# Designing a minibinder for a bacterial PadR family transcriptional regulator

Target sequence: MTIERESEKARRNKRETQLFKGLSELALMHLLRNGPEYGLQILDRLRTEAGLDIAEGTLYPLLYRLEKTGLVAADWRIQKDISHPRKYYTLTPAGAAELKIQAEQWLSISDRLRTFLTGGGR

Starting minibinder: MSDEEREELYRALDAIAFAIDLELDELEEADEADPPGAGAERRARRRARLRRALERILRRFFR

The structures and outcomes here come from a prediction model, not measurements, and real binding may differ.

## The middle of helix 1

Problem: Round 1 tries L22K. Binder Leu22 rests against target Leu40, Leu43 and Glu56. Can lysine take its place?

Solution: The mutant scores far below the starting design, which remains the reference (the best design so far). The model cannot dock it reliably. Lysine probably brings a charge too close to the target's leucines, a cost that nearby Glu56 does not repay.

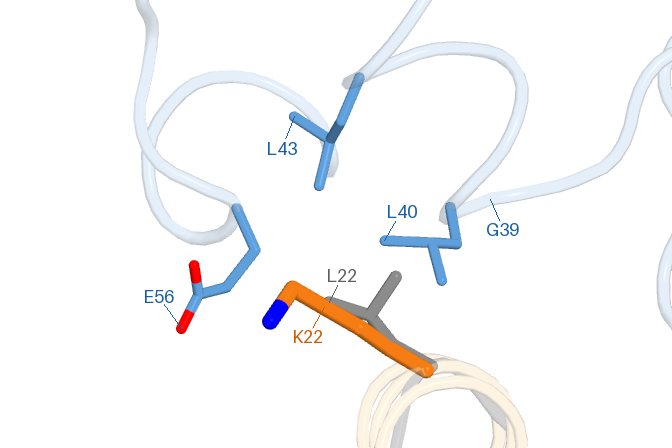
L22K beside target Gly39, Leu40, Leu43 and Glu56, with the old side chain gray, the new one orange and target residues blue. Here and below, any dashes link polar atoms that lie close in one sampled model; the text counts only contacts that most of the models share.

Problem: Binder Asp21 lies against target Trp76 and hydrogen-bonds to the backbone of Lys87. What does D21N do in round 2?

Solution: It is predicted to be beneficial and becomes the reference. Asn21 keeps both interactions and adds a hydrogen bond to the target's Pro85 backbone, while binder Leu22 gains contact with Gly39. The likely reason is that an amide can donate a hydrogen bond to a backbone carbonyl, which a charged carboxylate cannot.

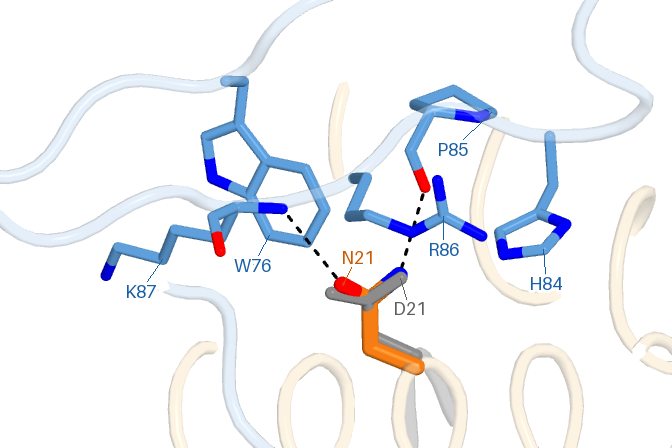
D21N with target Trp76, His84, Pro85, Arg86 and Lys87.

Problem: Binder Asp25 touches target Tyr38 and Leu40, hydrogen-bonds to His84 and forms a salt bridge with Arg86. How does D25Y fare in round 3?

Solution: It comes out far behind in the prediction. Tyr25 retains only Leu40, and other contacts fade, including binder Leu54 with target Pro85. The ring seems too bulky for a site suited to a short polar group.

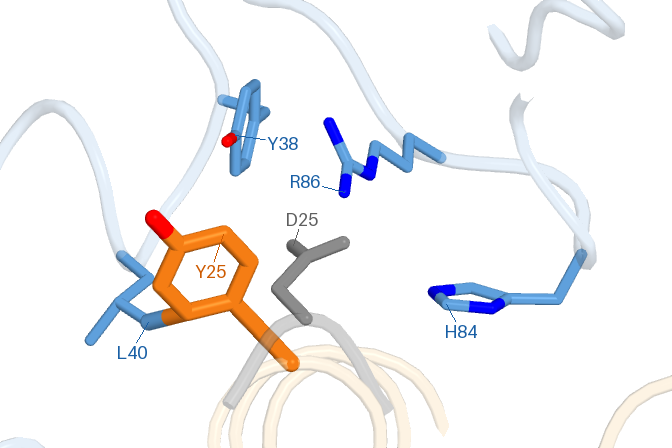
D25Y with target Tyr38, Leu40, His84 and Arg86.

## Around the target's Tyr60 and Tyr64

Problem: Round 4 pairs Y10F with A19Y. Binder Tyr10 leans on target Tyr64, while Ala19 only grazes Glu56. What changes?

Solution: The pair is predicted to be neutral and is set aside. Tyr19 reaches target Glu56, Gly57 and Tyr60, but Phe10 nearly loses Tyr64. Binder Phe18 also loses Gly39 and Glu56, and Glu28 its salt bridge to Arg86. Gains and losses may cancel.

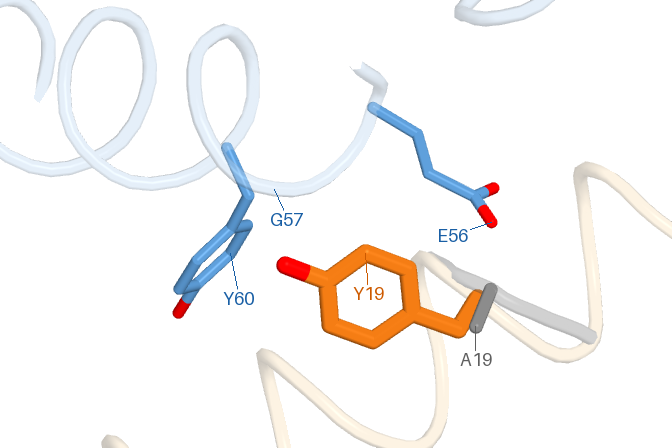
A19Y with target Glu56, Gly57 and Tyr60.

Problem: Binder Phe18 nestles among target Gly39, Glu56, Leu59, Tyr60, Leu63 and Tyr89. Round 5 tries F18Y. Does a hydroxyl matter?

Solution: The mutation is predicted to be harmful. Tyr18 holds on to Tyr60 alone, and binder Glu26 ends up near the like-charged target Glu56. This largely nonpolar pocket probably lacks the room or the hydrogen-bond partner that a hydroxyl needs.

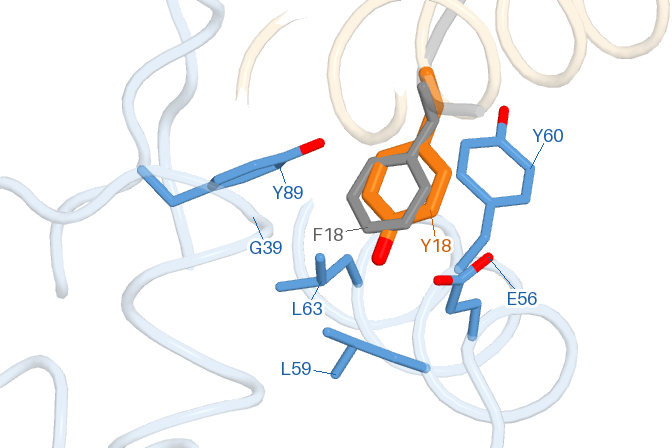
F18Y with target Gly39, Glu56, Leu59, Tyr60, Leu63 and Tyr89.

Problem: Round 6 combines A15I and L54I. Binder Ala15 touches target Tyr60, and Leu54, on helix 2, touches Trp76 and Pro85. How do isoleucines do here?

Solution: The design scores below the reference. Both keep their partners, and binder Glu55 gains Pro85, but Tyr10 loses target Tyr64 and Phe18 loses Gly39. Branching close to the backbone may shift the helices, though neither mutation can be singled out.

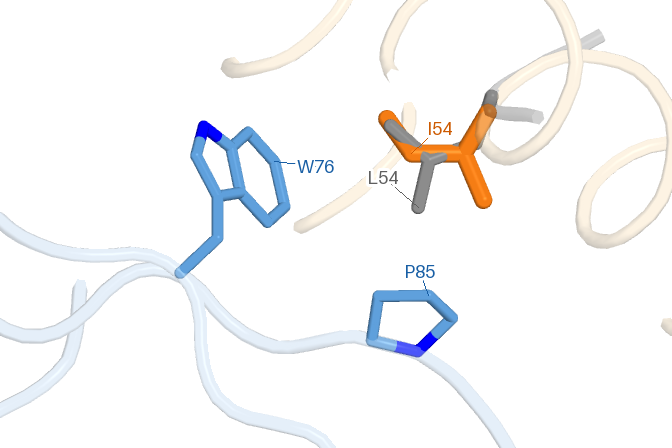
L54I with target Trp76 and Pro85.

Problem: Round 7 makes A15E alone. Can a charge replace the binder's alanine beside target Tyr60?

Solution: The change is predicted to be harmless, but brings no gain and is not kept. Glu15 still touches Tyr60, presumably with its charged tip toward solvent.

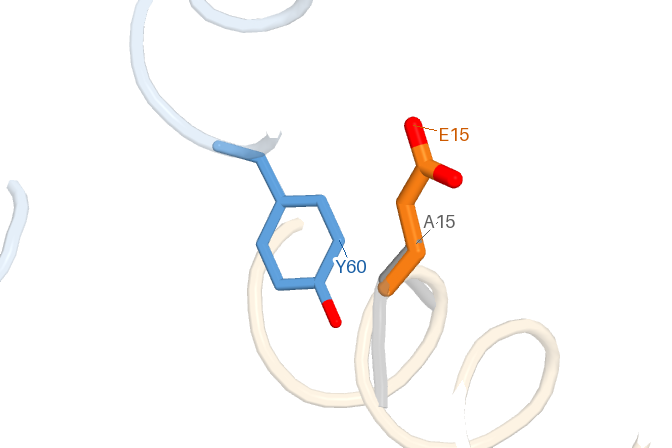
A15E beside target Tyr60.

## The target's Ser83–Arg86 loop and its neighbors

Problem: Round 8 tries D25N with F62N. Binder Asp25 sits among target Tyr38, Leu40, His84 and Arg86, and Phe62 lies against Trp76. Can asparagine stand in for both?

Solution: The pair scores level with the reference, which stays. Asn25 keeps the same neighbors, with a hydrogen bond to Arg86 replacing the salt bridge. Asn62 has no lasting target contact, and binder Glu28 loses its salt bridge to Arg86. Size and hydrogen bonding seem to matter more than charge at position 25, and Phe62 looks dispensable.

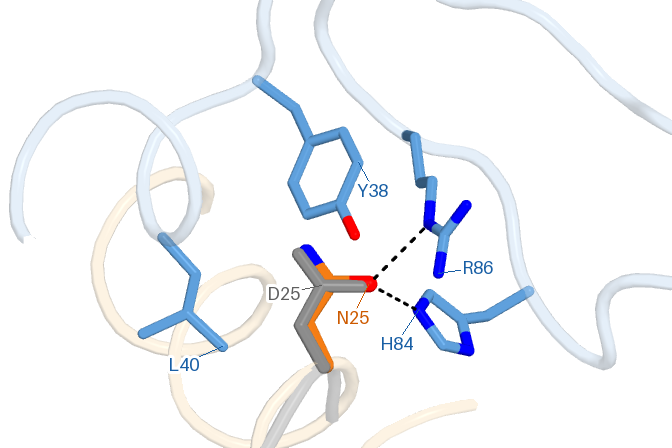
D25N with target Tyr38, Leu40, His84 and Arg86.

Problem: Binder Arg51 hydrogen-bonds to the backbone of target Ser83. What happens with R51S in round 9?

Solution: The effect is predicted to be neutral, and the reference stands. Ser51 merely brushes Ser83 and His84, and the salt bridge from binder Glu28 to target Arg86 disappears again. Both lost interactions may be too exposed to contribute much.

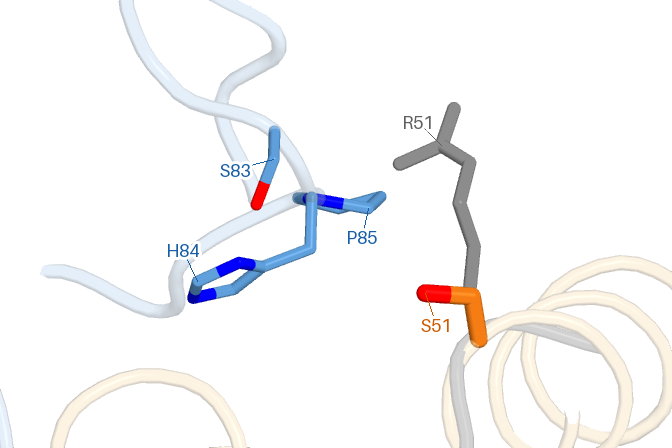
R51S with target Ser83, His84 and Pro85.

Problem: Round 10 combines L22I and E28D. Binder Leu22 contacts target Gly39, Leu40, Leu43 and Glu56, while Glu28 pairs with Arg86. What do these conservative swaps do?

Solution: Together they come out ahead in the prediction, making a new reference that also carries D21N. Ile22 gives up Leu43 but keeps the rest, and Asp28 trades the salt bridge for a hydrogen bond to target Ser83. Isoleucine preserves the nonpolar character that lysine lacked, and the shorter acid may suit the loop. The contacts do not reveal which mutation is responsible.

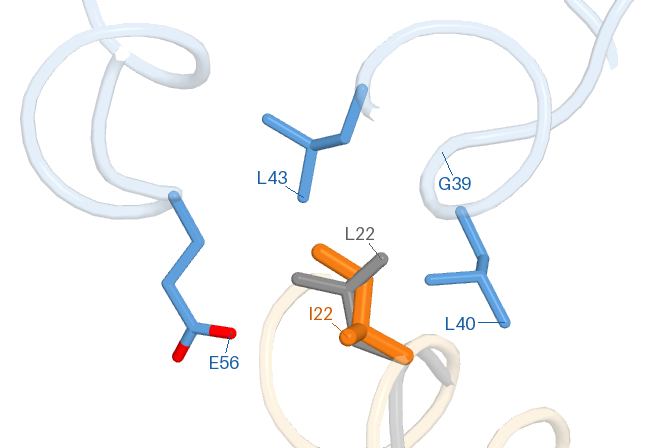
L22I with target Gly39, Leu40, Leu43 and Glu56.

## Along both binder helices

Problem: Round 11 returns to binder Ala15, next to target Tyr60, with A15R. How does a positive charge fare?

Solution: It scores about the same as the reference and is not adopted. Arg15 maintains the Tyr60 contact. As with glutamate, a flexible chain can probably keep its charge in water.

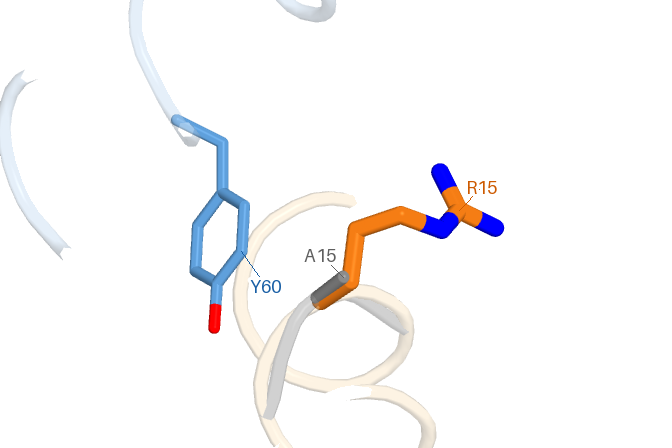
A15R beside target Tyr60.

Problem: Round 12 makes E7N and L24R. Binder Glu7 hydrogen-bonds to target Tyr64 and forms a salt bridge with Lys68, and Leu24 rests on His84. Can both be replaced?

Solution: The pair is predicted to be strongly deleterious, and no trustworthy binding mode emerges. Asparagine cannot form the salt bridge, and arginine could bring a positive charge near target Arg86. Either or both might be the cause.

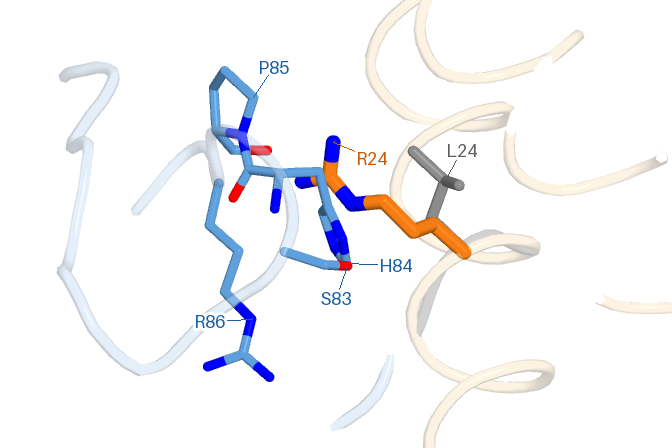
L24R, overlaid on the reference pose, with target Ser83, His84, Pro85 and Arg86.

Problem: On binder helix 2, Leu58 covers target Trp76 and Pro85, and Phe62 also meets Trp76. What do L58S and F62M do in round 13?

Solution: They come out behind in the prediction. Ser58 keeps Trp76 but loses Pro85, while Met62 touches Trp76 and Ile78. Since losing Phe62 was tolerated in round 8, the reduced nonpolar cover at 58 is the likelier cause, though it is not tested alone.

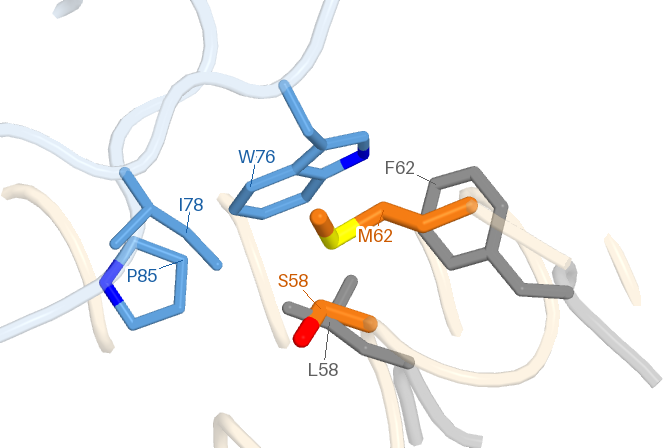
L58S and F62M with target Trp76, Ile78 and Pro85.

Problem: Round 14 tries R51M. Can a nonpolar chain replace the binder arginine that hydrogen-bonds to the target's Ser83 backbone?

Solution: The swap is predicted to be harmless, and the reference is unchanged. Met51 settles against target His84, while binder Arg47 picks up a hydrogen bond to Ser83. Together with the serine result, this suggests a permissive position.

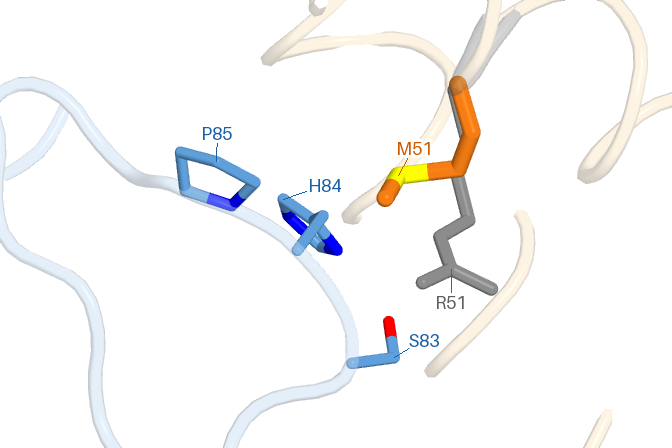
R51M with target Ser83, His84 and Pro85.

Problem: Round 15 combines A15R and I16R. Binder Ala15 touches target Tyr60, whereas Ile16 has no consistent partner on the target. Do two arginines make a difference?

Solution: The design scores on a par with the reference and is left aside. Arg15 again meets Tyr60, and Arg16 finds no regular partner, so position 16 probably lies outside the interface.

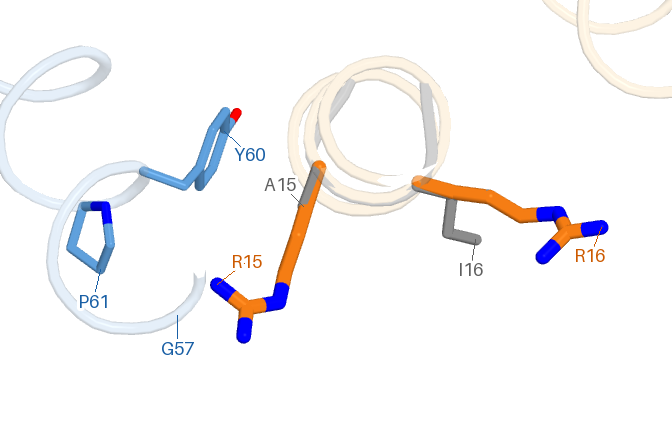
A15R and I16R with target Gly57, Tyr60 and Pro61.

Problem: Round 16 tries D14G with D25L. Binder Asp14 lies against target Tyr60, hydrogen-bonds to it and pairs with Lys87, although it sits near the like-charged Glu67. Asp25 bonds with target His84 and Arg86. What follows from removing both acids?

Solution: The design scores far below the reference, and its placement on the target is uncertain. Neither new side chain can hydrogen-bond, and glycine may also loosen the helix. The shares of the two mutations are unknown.

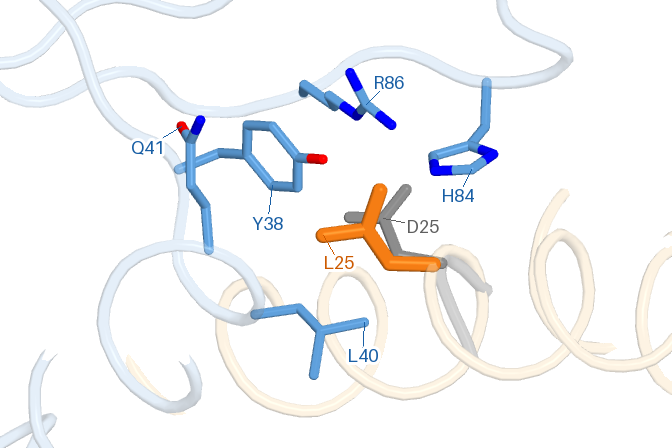
D25L, overlaid on the reference pose, with target Tyr38, Leu40, Gln41, His84 and Arg86.

## What the target wants

The best design is the round 10 reference, carrying D21N, L22I and E28D. It scores above the start and has a confidently predicted interface.

Final sequence: MSDEEREELYRALDAIAFAINIELDELDEADEADPPGAGAERRARRRARLRRALERILRRFFR

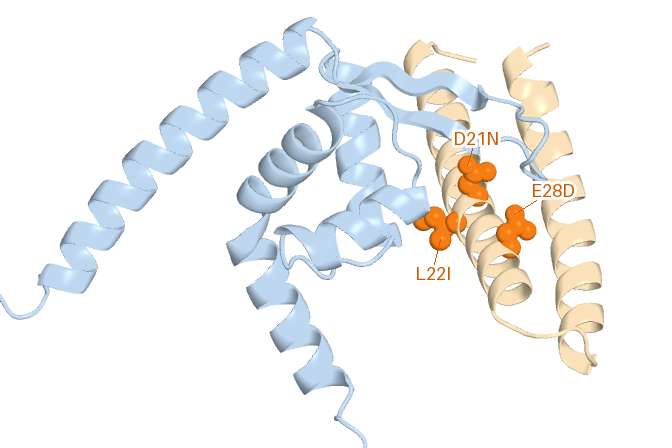
The final complex, with the target pale blue, the binder pale orange and side chains that differ from the start as orange spheres.

The predictions favor a nonpolar center on binder helix 1: phenylalanine at 18, in the pocket lined by target Leu59, Tyr60, Leu63 and Tyr89, and isoleucine or leucine at 22, against Leu40. They disfavor a hydroxyl at 18 and lysine at 22.

Alongside, they favor short polar side chains: asparagine at 21 for the target's Pro85 and Lys87 backbone, and aspartate or asparagine at 25 for His84 and Arg86, where bulky or nonpolar replacements are best avoided. Aspartate at 28 reaches Ser83, though its benefit is seen only together with Ile22.

Binder Glu7, Asp14 and Leu24 look worth keeping, as do Leu54 and Leu58 over target Trp76 and Pro85, but that evidence comes only from paired mutations. Binder positions 16, 51 and 62 appear tolerant, and 15 accepts flexible side chains of either charge, although no change at these sites improves predicted binding.